Side-chain edits to an antibody Fv against a Leeuwenhoekiella PepSY-like protein

A lysine on a β-strand marked the site, where it met both a tryptophan and an aspartate of the antibody light chain. It belonged to the target, a putative PepSY-like beta-lactamase inhibitor from Leeuwenhoekiella. All structures and effects described here came from computation, not from experiment.

Target sequence: MKTLTILMISIFLSTTVGAQDLPANQVPANIKTNFELDFKEATHASWEQAGSFYKVDFQSEDLNQSVWYAKDGCLIKQQTPIAYHELPQAVKETLTASYPNIKFNTLLHTKKYGNSTYSLILESDIAKKNQLVFNYKGDEITQ

Starting Fv: VH: QVQLQESGPGLVKPSQTLSLTCSFSGFSLDEENTDNGWIRQPSGKGLEWLAYISWVDNEDYNPSLKSRLTISKDTSKNQVSLKITSVTAADTAVYFCARDEGKGIPYWGQGTLVTVSS VL: DIQMTQSTSSLSASVGDRVTITCRASQRIFFWLAWYQQKPGKAVKLLIYYTYNLQSGVPSRFSGSGSGTDYTLTISSLQQEDFATYFCQQDYYHPPTFGQGTKLEIK

Computed backbone of the complex, before any changes:
Amino acid sequence: MKTLTILMISIFLSTTVGAQDLPANQVPANIKTNFELDFKEATHASWEQAGSFYKVDFQSEDLNQSVWYAKDGCLIKQQTPIAYHELPQAVKETLTASYPNIKFNTLLHTKKYGNSTYSLILESDIAKKNQLVFNYKGDEITQ
Amino acid sequence: QVQLQESGPGLVKPSQTLSLTCSFSGFSLDEENTDNGWIRQPSGKGLEWLAYISWVDNEDYNPSLKSRLTISKDTSKNQVSLKITSVTAADTAVYFCARDEGKGIPYWGQGTLVTVSS
Amino acid sequence: DIQMTQSTSSLSASVGDRVTITCRASQRIFFWLAWYQQKPGKAVKLLIYYTYNLQSGVPSRFSGSGSGTDYTLTISSLQQEDFATYFCQQDYYHPPTFGQGTKLEIK
Repeated sequence: MKTLTILMISIFLSTTVGAQDLPANQVPANIKTNFELDFKEATHASWEQAGSFYKVDFQSEDLNQSVWYAKDGCLIKQQTPIAYHELPQAVKETLTASYPNIKFNTLLHTKKYGNSTYSLILESDIAKKNQLVFNYKGDEITQ
Repeated sequence: QVQLQESGPGLVKPSQTLSLTCSFSGFSLDEENTDNGWIRQPSGKGLEWLAYISWVDNEDYNPSLKSRLTISKDTSKNQVSLKITSVTAADTAVYFCARDEGKGIPYWGQGTLVTVSS
Repeated sequence: DIQMTQSTSSLSASVGDRVTITCRASQRIFFWLAWYQQKPGKAVKLLIYYTYNLQSGVPSRFSGSGSGTDYTLTISSLQQEDFATYFCQQDYYHPPTFGQGTKLEIK
């Protein structure tokens, strides 16, 4: 759903609430426990409170990842860098057809239960955009 | 108590359209963040996801079968239906209704066998 | 599509044994892996979601682990009712895809 995708992007963009790093001792115990179970080899965890969610940035599997937990401890969103070959074929076809000379720094897969988006973080803005966002069908999501 | 009950034809001739209906009880098809639909298991093979329809009526299909599949939802009857056109023997399978709540697929029907045979 | 491979199609064990069932994805799936139990004549049962999390009502003898492309379901002390076929499923990439299953048989 385009509305759900826009809300996911909006939630992601609003995670930078007031530069509010949280010391680990201010993160609810149930959330810390779930993170340790979900990401047993995680290192360099850095917590933020993002509105009603708890965001953690960390390193696992040699990747810098982010996850968001709801207050009840449920993992609601994960954002992971991916390689170009890991993009859905329909997204690669759209990029080839509509953006044949695109240059980007990073590809991100944002996975929420029941929804995925794929973001290209551009080297240089295109028409005032600093990223392109697609669903798995290759449809571009307007920001 | 949540239950999913498949209803299907049992036997379908090649080139015809296979129609399946799943009746849901114990919850609404419009509950937020749910997908409901169909998964099949051909004899001696693994499970194959076919299609979901979401709580906001988004249709989502297995790309390898997309041209032959149509999923629909009737909220007033609490039913989800699937049509598969131009069936062949490869479509012989047990067809499961399923409900995905964003954390795997916690609800499945018991399955209905559909055989495609002359 | 992401191929999910369960290299062992059949596994024999006795009640009380510790059993491991493995699943490999054709590329990284970042913990978006579920395990299901299938018995003849019964609805498929979700056991584990997001690699580690027990579905409500599933006994604590079931556990999941893994990362990258390699994931494991463990039954710590096998019970009579655990003889079934077990499937893994990824949902990181569309479409969701399943392993071919591992049948757990009584020794």

Numbering ran sequentially along each chain. Each variant was built on and compared with the incumbent, the best design up to that point.

Variant 1. Light-chain Asp91Trp replaced the aspartate that formed a salt bridge and a backbone hydrogen bond with target Lys111. Predicted affinity was essentially unchanged, and the edit was not kept. Tryptophan retained the backbone bond, suggesting that the charge pair was dispensable or compensated for.

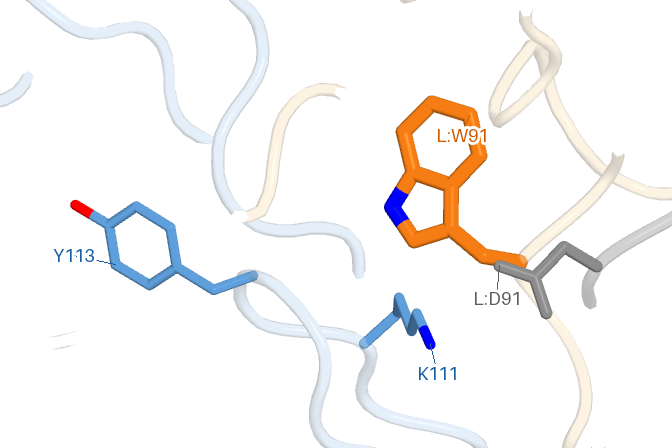
Light-chain Asp91Trp, with the old side chain gray, the new one orange, and target Lys111 and Tyr113 blue. Here and below, any dashes link polar atoms that lie close in one sampled model; the text goes by what most predictions agree on, which may be fewer bonds.

Variant 2. Light-chain Tyr52Ala and Tyr93Phe altered two tyrosines, the first lying against target Leu37, Asp38 and Lys40, the second against target Glu86. With predicted affinity about level, the incumbent stayed. Ala52 made no stable contact, while Phe93 still met Glu86. Neither the ring at 52 nor the hydroxyl at 93 appeared essential.

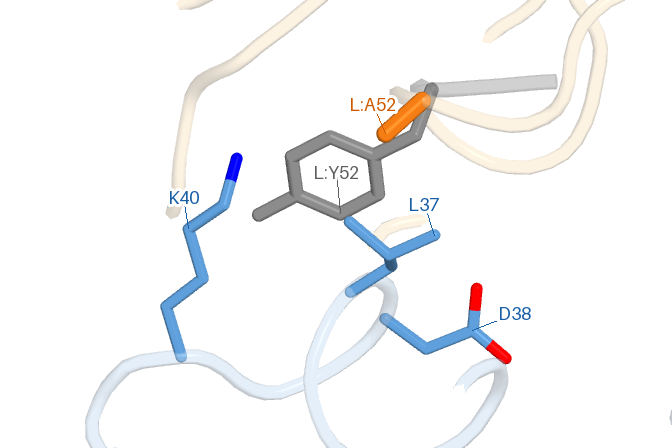
Light-chain Tyr52Ala beside target Leu37, Asp38 and Lys40.

Variant 3. Heavy-chain Gly102Asn changed a glycine that grazed target Tyr113, and light-chain Tyr92Asn removed a tyrosine that packed against and hydrogen-bonded to target His109. Predicted affinity held steady, and neither edit was retained. Asn102 packed against Tyr113 and bonded to the target backbone there and at Gly114, whereas Asn92 made only glancing contacts. A gain may have offset a loss.

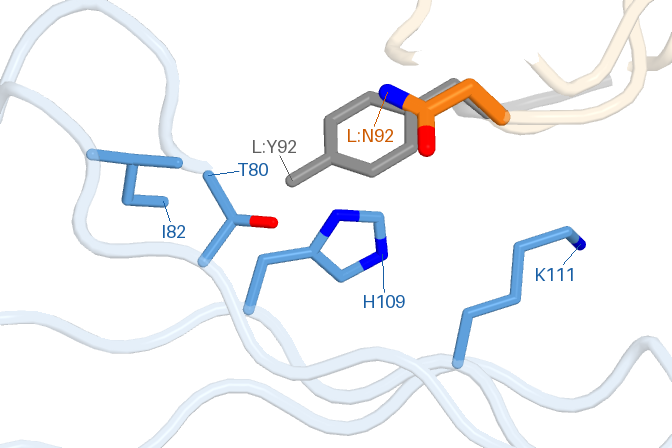
Light-chain Tyr92Asn among target Thr80, Ile82, His109 and Lys111.

Variant 4. Heavy-chain Val56Thr altered a CDR-H2 residue with no persistent target contact. There was no appreciable change in predicted affinity, so valine remained. Threonine also failed to engage the target, which probably explained the indifference.

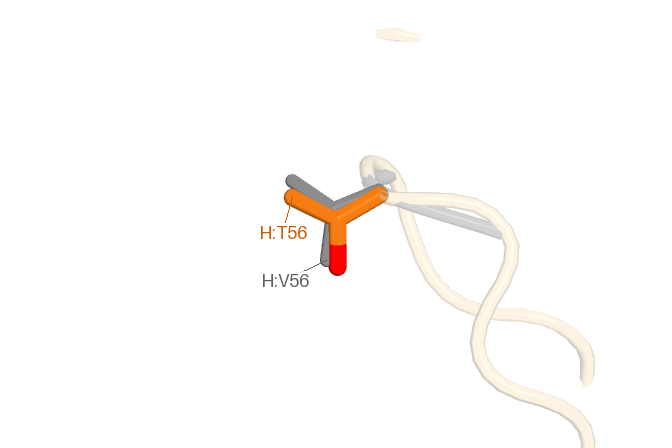
Heavy-chain Val56Thr, with the old binder superposed on the new pose and no target residue near enough to draw.

Variant 5. Light-chain Arg28Ser removed a salt bridge to target Glu61 and a hydrogen bond to its backbone, while light-chain His94Trp enlarged a ring resting on target Tyr136. Predicted affinity decreased sharply, and both edits were dropped. The complex could not be modelled reliably. Lost charge pairing or crowding by tryptophan could have been responsible.

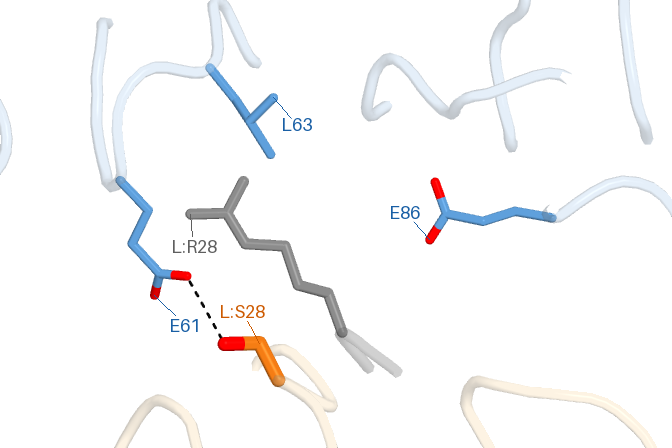
Light-chain Arg28Ser near target Glu61, Leu63 and Glu86.

Variant 6. Light-chain Arg28Lys and Phe30Asp changed the partner of target Glu61 and a ring lying on target Leu63 and Thr80. A large decrease in predicted affinity left the incumbent in place. No dependable pose emerged. A carboxylate would plausibly be unwelcome beside nonpolar Leu63 and acidic Glu61, although the lysine may also have contributed.

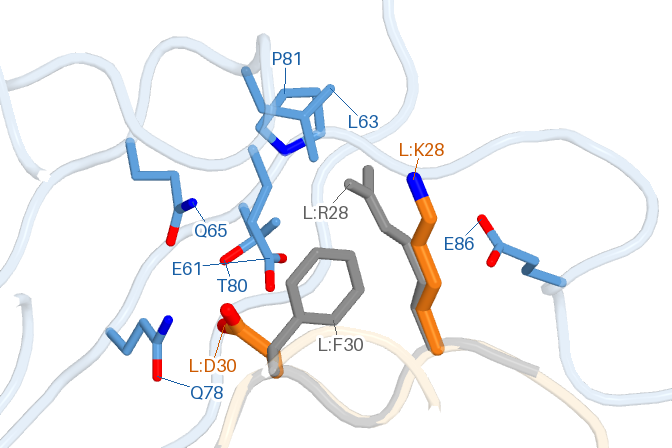
Light-chain Phe30Asp and Arg28Lys, superposed on the earlier design's pose, near target Glu61, Leu63, Thr80 and Glu86.

Variant 7. Heavy-chain Asn58Phe, at a position without stable target contact, accompanied light-chain Tyr93Lys, which removed the ring against target Glu86. Predicted affinity decreased, and the pair was discarded. The pose was too uncertain to assign contacts. Lysine may have been a poor substitute for a flat ring despite the nearby acid, but its effect was not isolated.

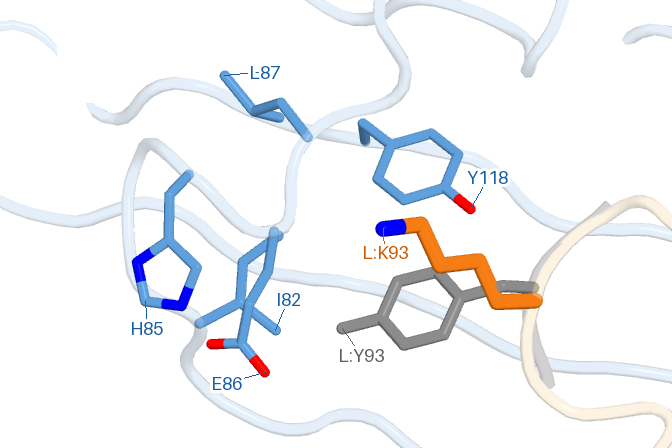
Light-chain Tyr93Lys with target Ile82, His85, Glu86 and Tyr118.

Variant 8. Heavy-chain Lys103Arg exchanged a CDR-H3 side chain that leaned on target Tyr113. Predicted affinity stayed much the same, and lysine was kept. Arginine merely brushed target Cys74, implying that the original packing contributed little.

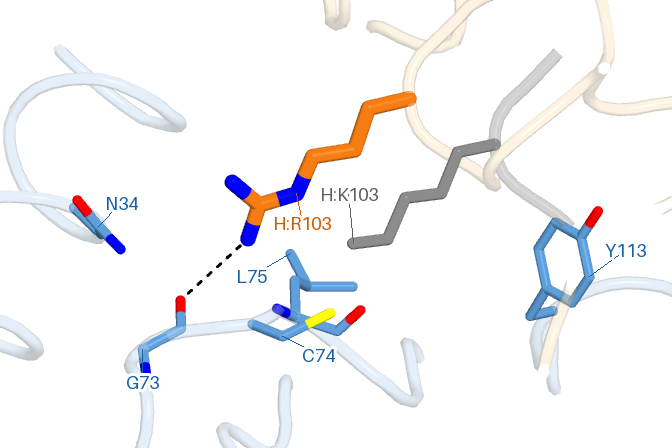
Heavy-chain Lys103Arg with target Cys74, Leu75 and Tyr113.

Variant 9. Heavy-chain Asn58Ser changed the same noncontacting asparagine, and light-chain Phe31Ile replaced a ring touching target Phe39 and Glu61. Predicted affinity increased greatly, making this the incumbent. Ser58 made no lasting contact, while Ile31 packed against target Asp38 and Phe39. Nearby, light-chain Arg28 reached target Leu63, and light-chain Phe30 reached target Glu61 and Gln65, though some contacts elsewhere were lost. The smaller, branched isoleucine may have let CDR-L1 settle closer, but neither edit was tested alone.

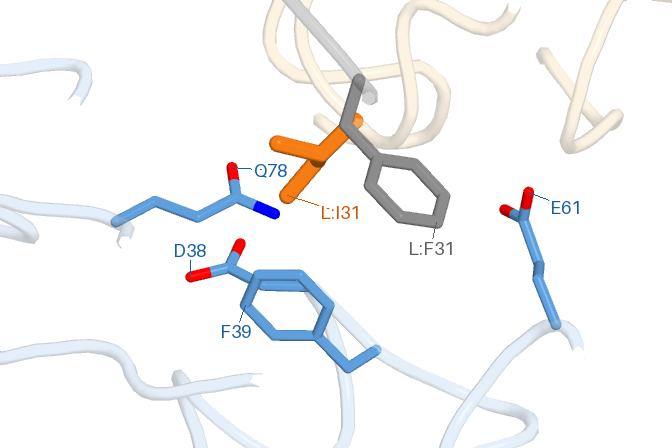
Light-chain Phe31Ile among target Asp38, Phe39, Glu61 and Gln78.

Variant 10. Light-chain Tyr93His replaced a ring that now lay against target His109 and Tyr118. An increase in predicted affinity followed, and the edit was carried forward. Histidine preserved both contacts and added a hydrogen bond to Tyr118, while heavy-chain Asp60 gained a salt bridge to target Lys137. A compact polar ring seemed to suit this position, offering a combination that phenylalanine and lysine lacked.

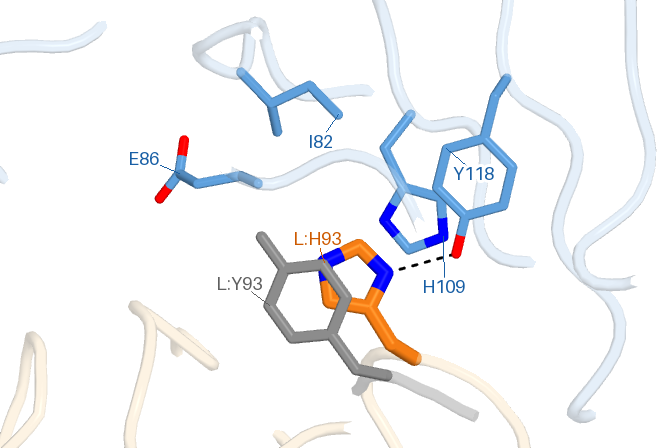
Light-chain Tyr93His beside target Ile82, Glu86, His109 and Tyr118.

Variant 11. Heavy-chain Asp60Ile replaced an aspartate bonded to target Tyr136 and paired with target Lys137. Light-chain Arg28Lys replaced an arginine that now engaged the target through the Glu61 backbone, Leu63 and a salt bridge to Glu86. Together they decreased predicted affinity steeply and were rejected. Ile60 kept only packing against Tyr136, and Lys28 scarcely reached Glu61 and Leu63. Lost polar bonds at either position could account for the result; positive charge alone did not preserve arginine's contacts.

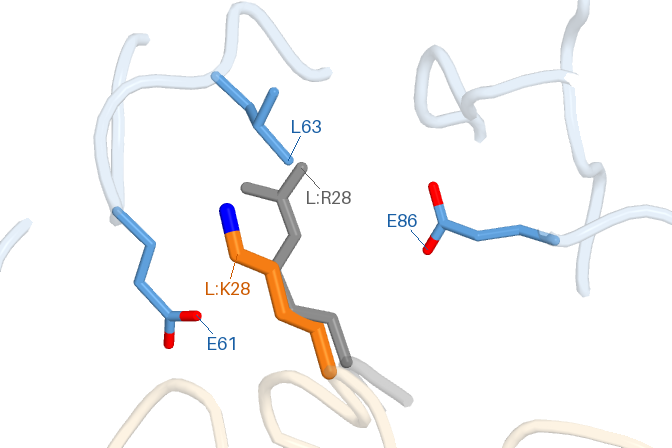
Light-chain Arg28Lys near target Glu61, Leu63 and Glu86.

Variant 12. Light-chain Tyr52Ser and Tyr92Phe changed one tyrosine now touching only target Lys40 and another hydrogen-bonded to target Thr80, His109 and, through its backbone, Ser116. Predicted affinity increased, and both edits entered the incumbent. Ser52 hydrogen-bonded to Lys40. Phe92 packed against Thr80 and His109, with backbone bonds to His109 and Ser116. The benefit may have come from serine's new bond, from ring packing without a hydroxyl to bury, or from both.

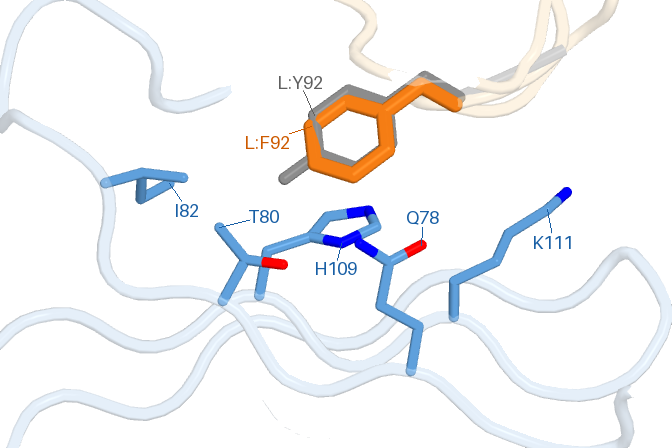
Light-chain Tyr92Phe among target Gln78, Thr80, His109 and Lys111.

Variant 13. Light-chain Phe30His altered the ring lying across target Glu61, Leu63 and Thr80. Predicted affinity hardly moved, and phenylalanine stayed. Histidine packed against Glu61 and Thr80 and hydrogen-bonded to Glu61 but lost Leu63, apparently an even trade.

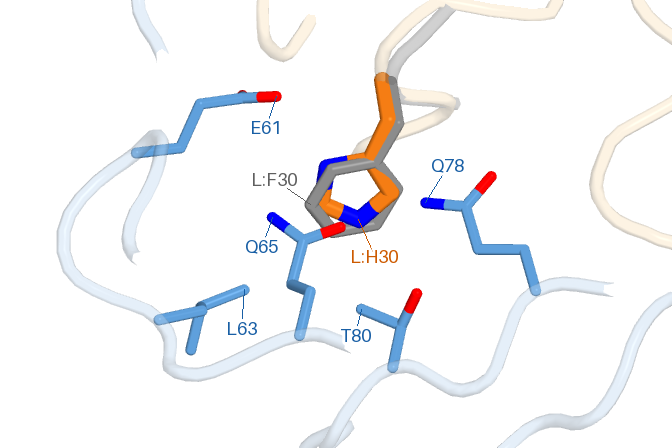
Light-chain Phe30His beside target Glu61, Leu63, Gln65 and Thr80.

Variant 14. Light-chain Phe30Tyr added a hydroxyl to that same ring, and light-chain Thr51Ala shortened a residue lacking stable target contact. The pair decreased predicted affinity and was not adopted. Tyr30 touched the same residues as phenylalanine, and Ala51 remained unengaged, so the contacts did not explain the decrease.

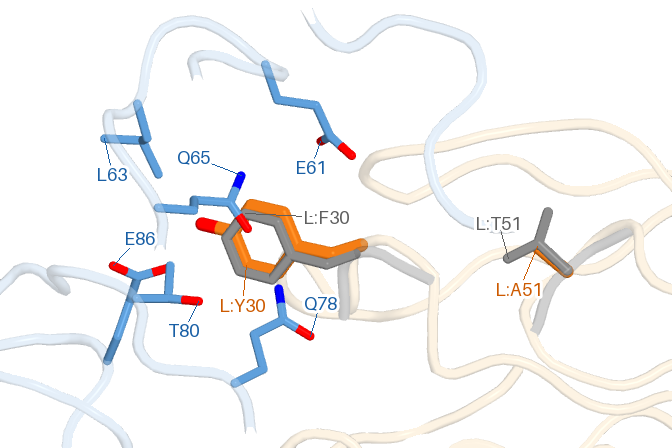
Light-chain Phe30Tyr and Thr51Ala, shown with target Glu61, Leu63, Gln65 and Thr80.

Variant 12 was the best design overall, with predicted affinity greatly increased over the start and a confidently modelled interface. It carried heavy-chain Asn58Ser and light-chain Phe31Ile, Tyr52Ser, Tyr92Phe and Tyr93His.

Final Fv: VH: QVQLQESGPGLVKPSQTLSLTCSFSGFSLDEENTDNGWIRQPSGKGLEWLAYISWVDSEDYNPSLKSRLTISKDTSKNQVSLKITSVTAADTAVYFCARDEGKGIPYWGQGTLVTVSS VL: DIQMTQSTSSLSASVGDRVTITCRASQRIFIWLAWYQQKPGKAVKLLIYYTSNLQSGVPSRFSGSGSGTDYTLTISSLQQEDFATYFCQQDFHHPPTFGQGTKLEIK

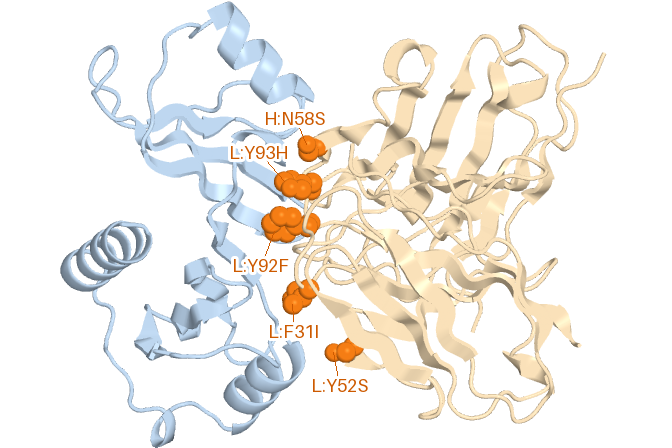
The final complex, with the target pale blue, the binder pale orange, and side chains differing from the start as orange spheres.

The predictions favored an interface carried mainly by the light chain. In CDR-L1, this meant Arg28 near target Glu61 and Glu86, phenylalanine or histidine at 30 over target Thr80, a branched aliphatic residue at 31 against target Phe39, and the unvaried Trp32 against target Lys111. In CDR-L3, they favored a nonpolar ring at 92 on target His109 and a small hydrogen-bonding ring at 93 beside target Tyr118, the only gain traced to a single edit. Light-chain position 91 did not need its charge, and a small polar residue sufficed at light-chain 52. Heavy-chain Asp60 supplied a hydrogen bond to target Tyr136.

The changes to avoid were all inferred from paired edits. They were chiefly replacement of light-chain Arg28 or heavy-chain Asp60 and, in the light chain, aspartate or tyrosine at 30, lysine at 93 and tryptophan at 94.